Mutations in a minibinder against an aldehyde-activating protein

The target is an aldehyde-activating protein from Pseudomonadota, possibly a single domain of it. Its binding site is a hydrophobic surface flanked by a strand and an acidic loop.

Target sequence: MPIVHCHCQTCRKAHAAPYASTAGVKREHFRWLKGLESLSTYESSPGKLRHFCRHCGSHLVAERIAQPHVIVRVATLDDDPELKPEAHIWVSHDVPWLEYDNVCKYLEWQNNV

Starting binder, 63 residues: QASRRSNAIIAEITKGYRPLYIIAGRSSREDRRLVREVRRRAAEAGLSEEATRELLLLILQSQ

The binder's first strand pairs with the target's backbone from His29 to Lys34, and its second runs along the loop containing target Asp78, Asp79 and Asp80. Two binder helices add further contacts. Each trial mutates the best design so far, called the template. All structures and effects are computed by a predictive model, and none is confirmed by experiment.

Trial 1. When it comes to Ile13Trp, predicted binding to the target gets better. In the first strand, Ile13 lies against target Val25, Phe30 and Val72. Tryptophan keeps Val25 and exchanges the others for Ala23, Leu77, Pro81 and Leu83, so its broad ring probably helps by reaching nonpolar surface on the target's loop. This variant becomes the template.

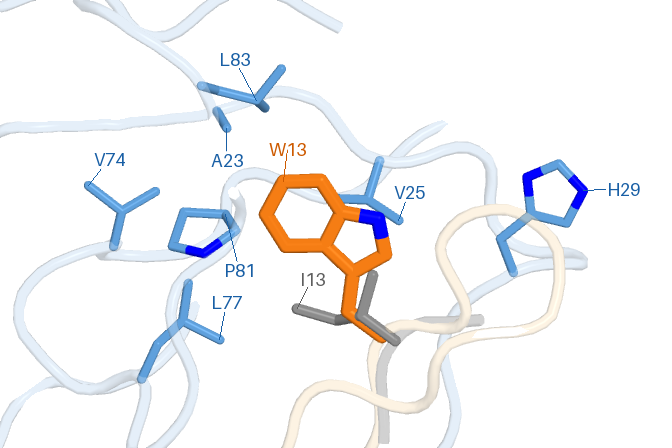
Ile13Trp near target Val25, Leu77, Pro81 and Leu83, with the old side chain gray, the new one orange and target residues blue. Here and below, any dashes link polar atoms that lie close in one sampled model; the text follows the consensus of the predictions, so the two can differ.

Trial 2. With Tyr21Leu + Ile23Ala introduced, predicted affinity falls sharply, and the binder can no longer be placed reliably. In the template, both second-strand residues hydrogen-bond through their backbones to target Asp78, while Tyr21 also rests on target Leu33. Smaller side chains may support this arrangement poorly, though the two effects cannot be separated.

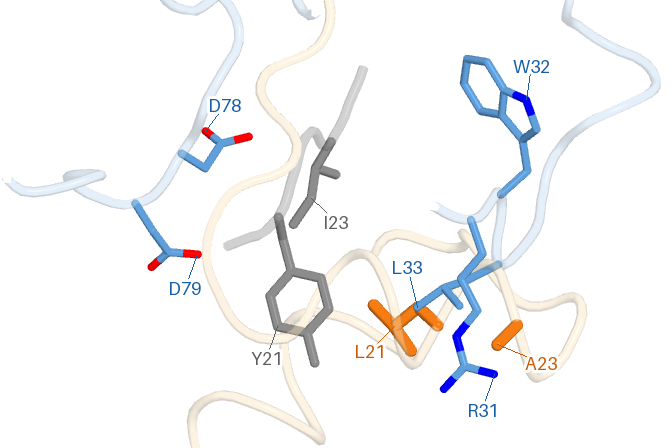
Tyr21Leu + Ile23Ala, laid onto the template's pose, near target Leu33, Asp78 and Asp79.

Trial 3. Arg5Asp + Ala11Thr + Tyr21Lys gives a far worse predicted binder, with no dependable binding geometry. Binder Arg5, in a loop, has no stable contact to lose, but Ala11 fits against target Phe30 and Trp32, and Tyr21 against Leu33. Threonine may crowd the aromatic rings, and lysine may be a poor substitute for a flat ring beside leucine.

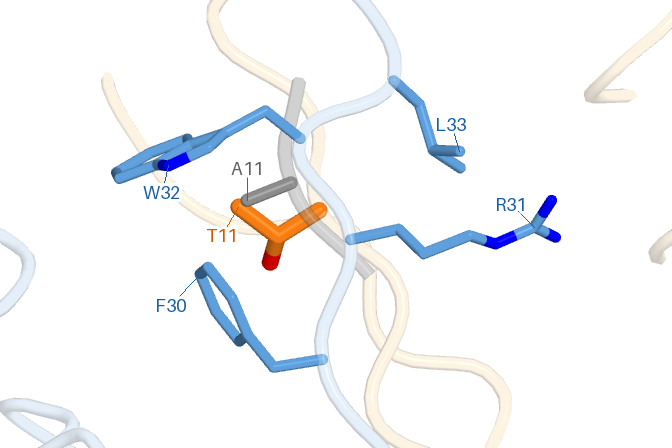
Ala11Thr beside target Phe30 and Trp32.

Trial 4. With the template as the baseline, Trp13Pro + Gln61Asn greatly lowers predicted affinity and leaves the binder's placement uncertain. Gln61, in the second helix, only grazes target Leu33, whereas Trp13 covers a hydrophobic patch. Proline removes that cover and tends to distort strands, making it the likelier, though unproven, cause.

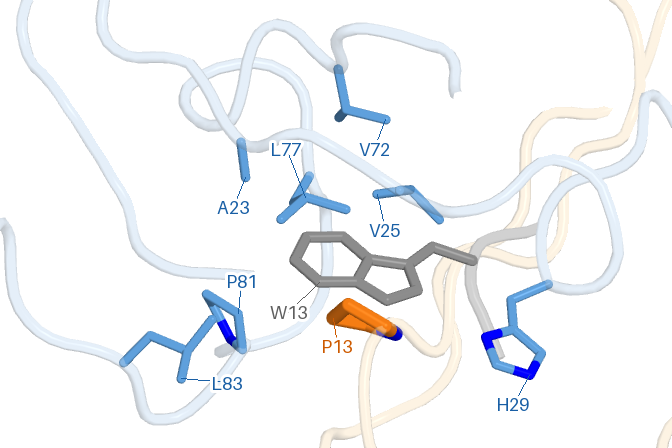
Trp13Pro, laid onto the template's pose, near target Val25, Leu77 and Leu83.

Trial 5. Once Thr14Ser is introduced, the modelled interaction weakens. Serine keeps the first strand's backbone pairing with target His29 and even adds a hydrogen bond there. However, binder Trp13 loses target Pro81, and binder Arg18 stops lying against target Glu82. Threonine's branched side chain favors an extended backbone, so serine may hold the strand less firmly.

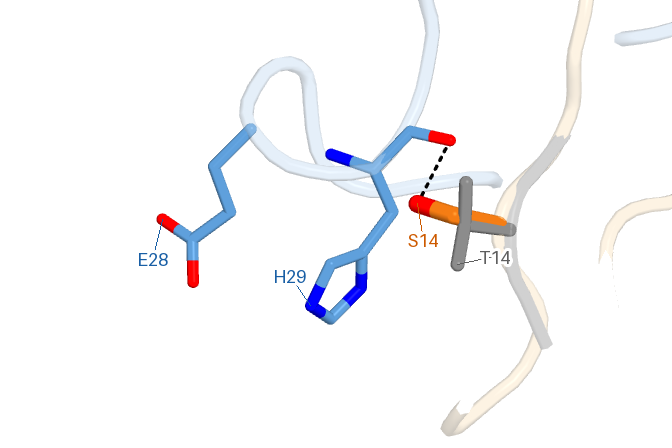
Thr14Ser beside target Glu28 and His29.

Trial 6. On this prediction, Arg53Glu would make binding weaker. Arg53, in the second helix, sits near the like charge of target Arg31. Glutamate removes that repulsion but finds no lasting partner, and the Trp13 and Arg18 contacts lost in trial 5 disappear again. Opposite charge alone is apparently insufficient here.

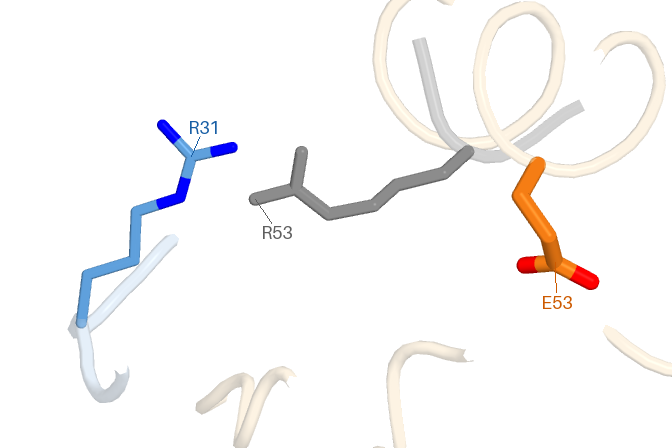
Arg53Glu near target Arg31.

Trial 7. For Tyr17Asn + Arg26Lys, predicted binding gets better. Both are binder loop positions: residue 17 makes no stable contact in either form, and lysine rests on target His55 as arginine does. Binder Glu12 gains packing with target Arg31, and binder Leu60 with target Leu33, while Trp13 loses target Pro81. The benefit may be indirect, and both mutations enter the template.

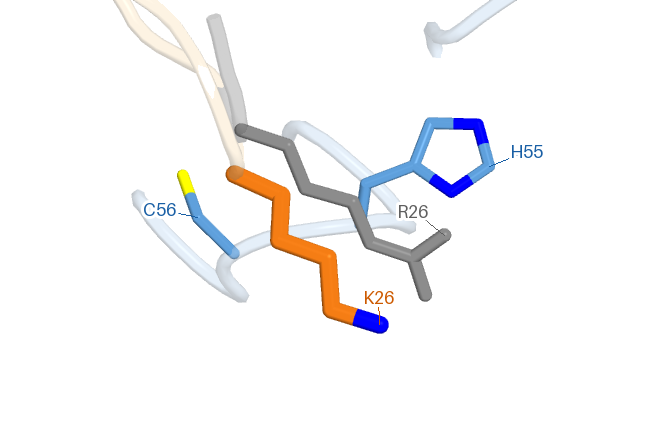
Arg26Lys beside target His55 and Cys56.

Trial 8. With Arg32Gly introduced, computed affinity falls. Arg32 reaches from the first helix to form a salt bridge with target Asp78, which glycine cannot replace. The bridge between binder Asp31 and target Lys34 also disappears. Lost charge pairing and a more flexible helix plausibly outweigh the contacts gained elsewhere.

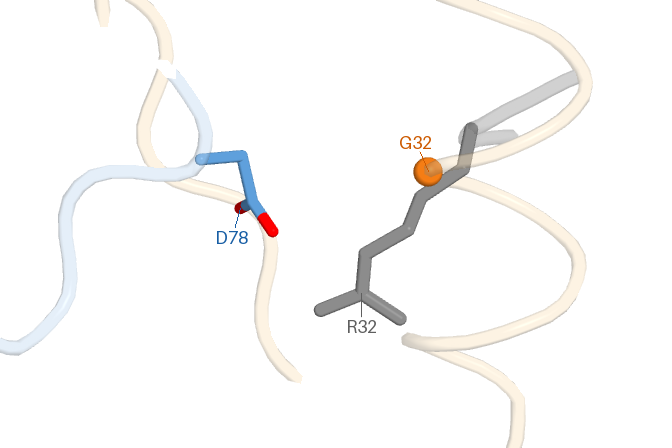
Arg32Gly near target Asp78.

Trial 9. Thr14Ser + Lys15Pro + Ala24Val gives essentially no change in predicted binding. Ser14 stays paired with target His29, while Pro15 trades lysine's contacts with target Pro81 and Leu83 for Met1. In the second strand, Val24 extends alanine's contact with target Leu60 to Cys56 and Ser58. Gains and losses may cancel, and the template is retained.

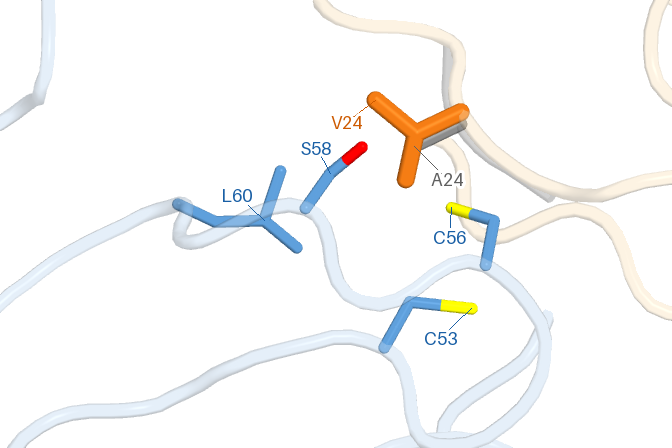
Ala24Val among target Cys53, Cys56, Ser58 and Leu60.

Trial 10. Relative to the template, Trp13Ile + Gly16Pro + Lys26Arg lowers predicted affinity. Ile13 returns to target Val25, Phe30 and Val72, and Arg26 keeps His55. Binder loop residue 16 has no stable contact either way, but nearby Lys15 and Arg18 lose packing with target Leu83 and Glu82, respectively. Proline may constrain the turn, although its effect is not isolated.

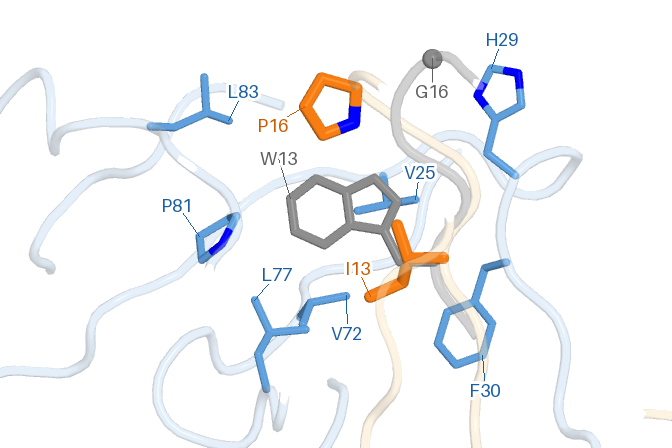
Trp13Ile + Gly16Pro with target Val25, Phe30, Val72 and Leu83.

Trial 11. Once Gly16Pro + Ile23Val + Lys26Arg is introduced, the modelled interaction weakens greatly. Val23 keeps the backbone hydrogen bond to target Asp78 but loses isoleucine's packing against it. Pro16 has no stable contact, Arg26 retains target His55, and binder Lys15 again loses target Leu83. A stiffer turn and a shorter side chain may compound each other.

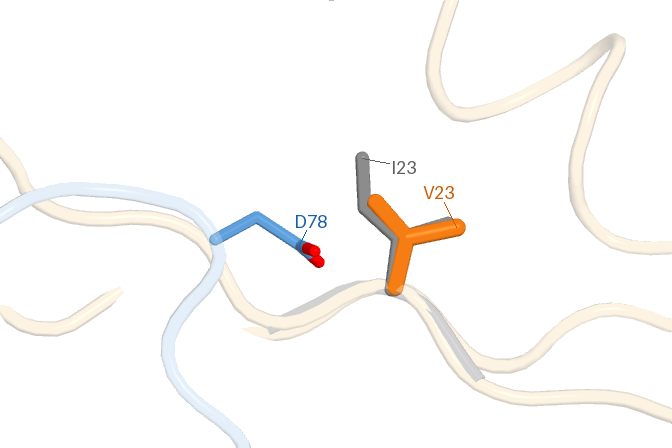
Ile23Val beside target Asp78.

Trial 12. On this prediction, Glu54Tyr would make binding weaker. Glu54, in the second helix, forms a salt bridge with target Arg31, whereas the neutral tyrosine makes no lasting contact. Nothing else changes at the interface, so the lost charge pair is the probable cause.

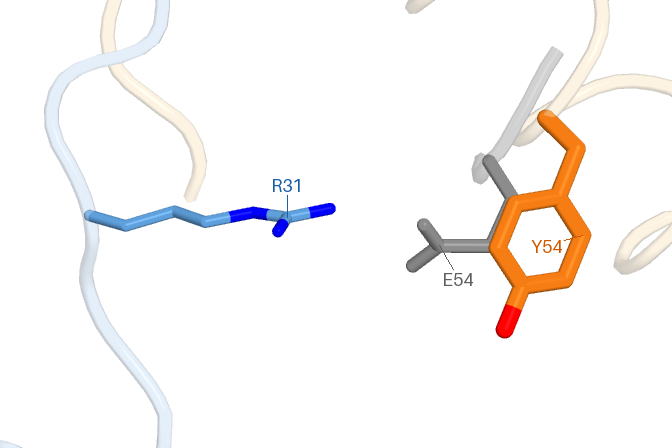
Glu54Tyr near target Arg31.

Trial 13. When it comes to Thr14Ser + Ile23Val, predicted binding gets worse. The backbone hydrogen bonds to target His29 and Asp78 survive, and serine gains packing with His29. However, Val23 no longer lies against Asp78, nor binder Glu12 against target Arg31. Each mutation removes a methyl group from a strand, and either may loosen the fit.

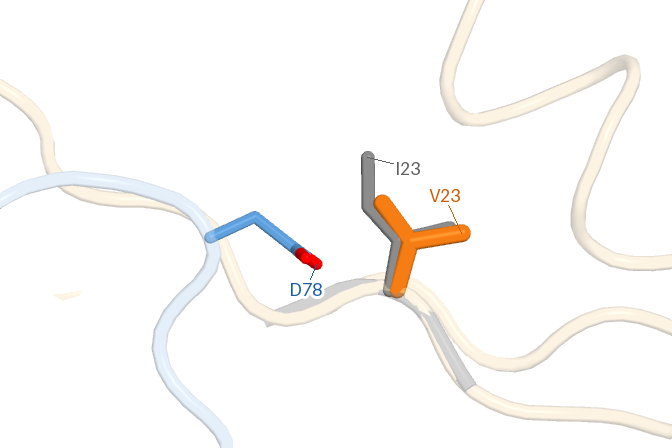
Ile23Val next to target Asp78.

Trial 14. With Trp13Ile + Thr14Val + Ser28Thr introduced, predicted affinity rises. Ile13 keeps target Val25 and swaps Ala23, Leu77 and Leu83 for Met1, Phe30 and Val72, while binder Leu20 gains target Met1 and Leu77. Val14 preserves the pairing with target His29, and binder loop residue 28 has no stable contact before or after. Since Ile13 also appears in the unfavorable trial 10, context evidently matters, possibly valine's preference for strands. All three mutations enter the template.

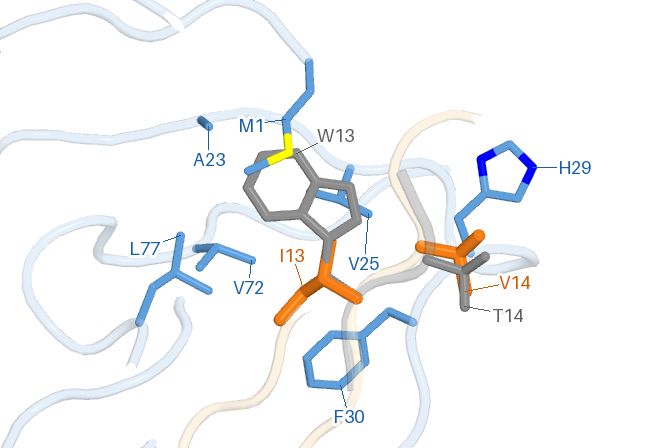
Trp13Ile + Thr14Val with target Met1, Val25, His29, Phe30 and Val72.

Trial 15. Ile13Val + Lys15Ala gives about the same predicted binding. Val13 holds target Val25, Phe30 and Val72 and exchanges Met1 for Leu77. Ala15 gives up target Pro81 and Leu83 for Met1, while binder Arg18 gains a hydrogen bond to the Pro81 backbone. Neighbors appear to compensate for the smaller side chains, and the template stays.

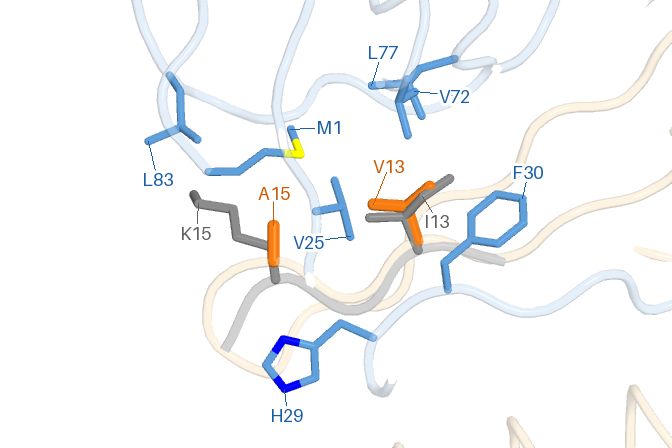
Ile13Val + Lys15Ala with target Met1, Val25, Phe30, Leu77 and Leu83.

Trial 16. Against the template, Arg18Gln + Tyr21His + Gly25Leu sharply lowers predicted affinity, and no trustworthy complex emerges. In the template's second strand, Arg18 forms a salt bridge with target Glu82 and Tyr21 rests on Leu33, while loop residue Gly25 skims target Cys53 and Cys56. Lost charge, a smaller and more polar ring, or added loop bulk could each be responsible.

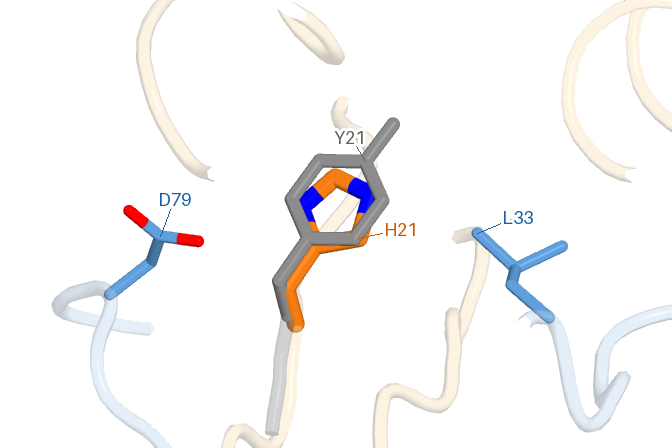
Tyr21His near target Leu33 and Asp79.

Trial 17. Once Val14Pro + Arg18Gly + Ile23Val is introduced, the modelled interaction weakens greatly. Proline, lacking an amide hydrogen, touches target His29 without the backbone hydrogen bond. Gly18 loses arginine's bonds to target Asp80 and Glu82. Val23 keeps its bond to target Asp78 and gains packing there, so the other two mutations are the likelier causes.

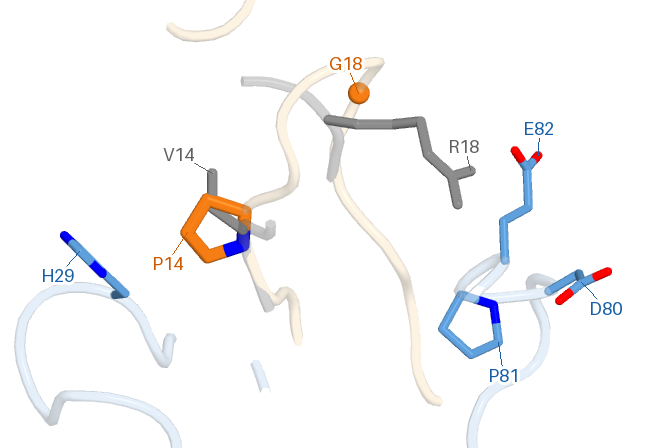
Val14Pro + Arg18Gly with target His29, Asp80 and Glu82.

Trial 18. On this prediction, Val14Ser would make binding weaker. Serine remains paired with target His29 and adds a hydrogen bond to Arg31. Yet target Arg31 loses its packing with binder Glu12 and its salt bridge with Glu54, and binder Ile13 loses target Met1. As in trial 5, an extra hydrogen bond seems not to replace a branched, strand-favoring side chain.

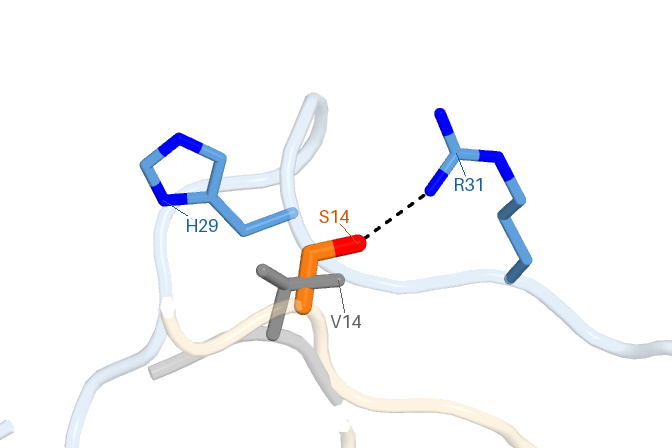
Val14Ser beside target His29 and Arg31.

The best design is that of trial 14, which differs from the start by Thr14Val + Tyr17Asn + Arg26Lys + Ser28Thr. It is predicted to bind far better than the starting binder, and its interface is modelled with confidence.

Final binder: QASRRSNAIIAEIVKGNRPLYIIAGKSTREDRRLVREVRRRAAEAGLSEEATRELLLLILQSQ

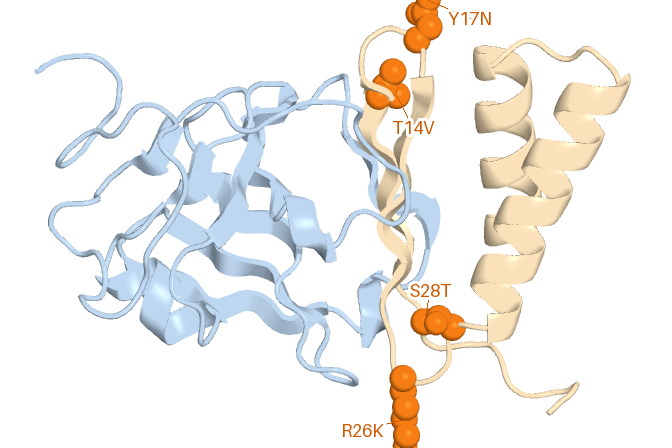
The final complex, with the target pale blue, the binder pale orange and side chains that differ from the start as orange spheres.

The predictions favor a binder with one strand paired to target His29 through Lys34 and another to the acidic loop. Nonpolar binder residues line this interface: Ile9 and the small Ala11 at target Trp32, Leu20 and Ile22 at target Leu77, and residue 13 at target Val25. Position 13 accepts tryptophan, isoleucine or valine depending on context, while position 14 favors branched valine or threonine over serine. Tyr21 and Ile23 appear worth keeping, although both are changed only alongside other mutations.

Around this core, the predictions favor charges that form salt bridges: binder Arg32 with target Asp78, binder Glu54 with target Arg31 and, less directly supported, binder Arg18 with target Glu82. They disfavor removing those charges or placing glutamate at binder position 53. Combinations that replace Tyr21 or put proline at positions 13, 14 or 16 are likewise predicted to weaken binding.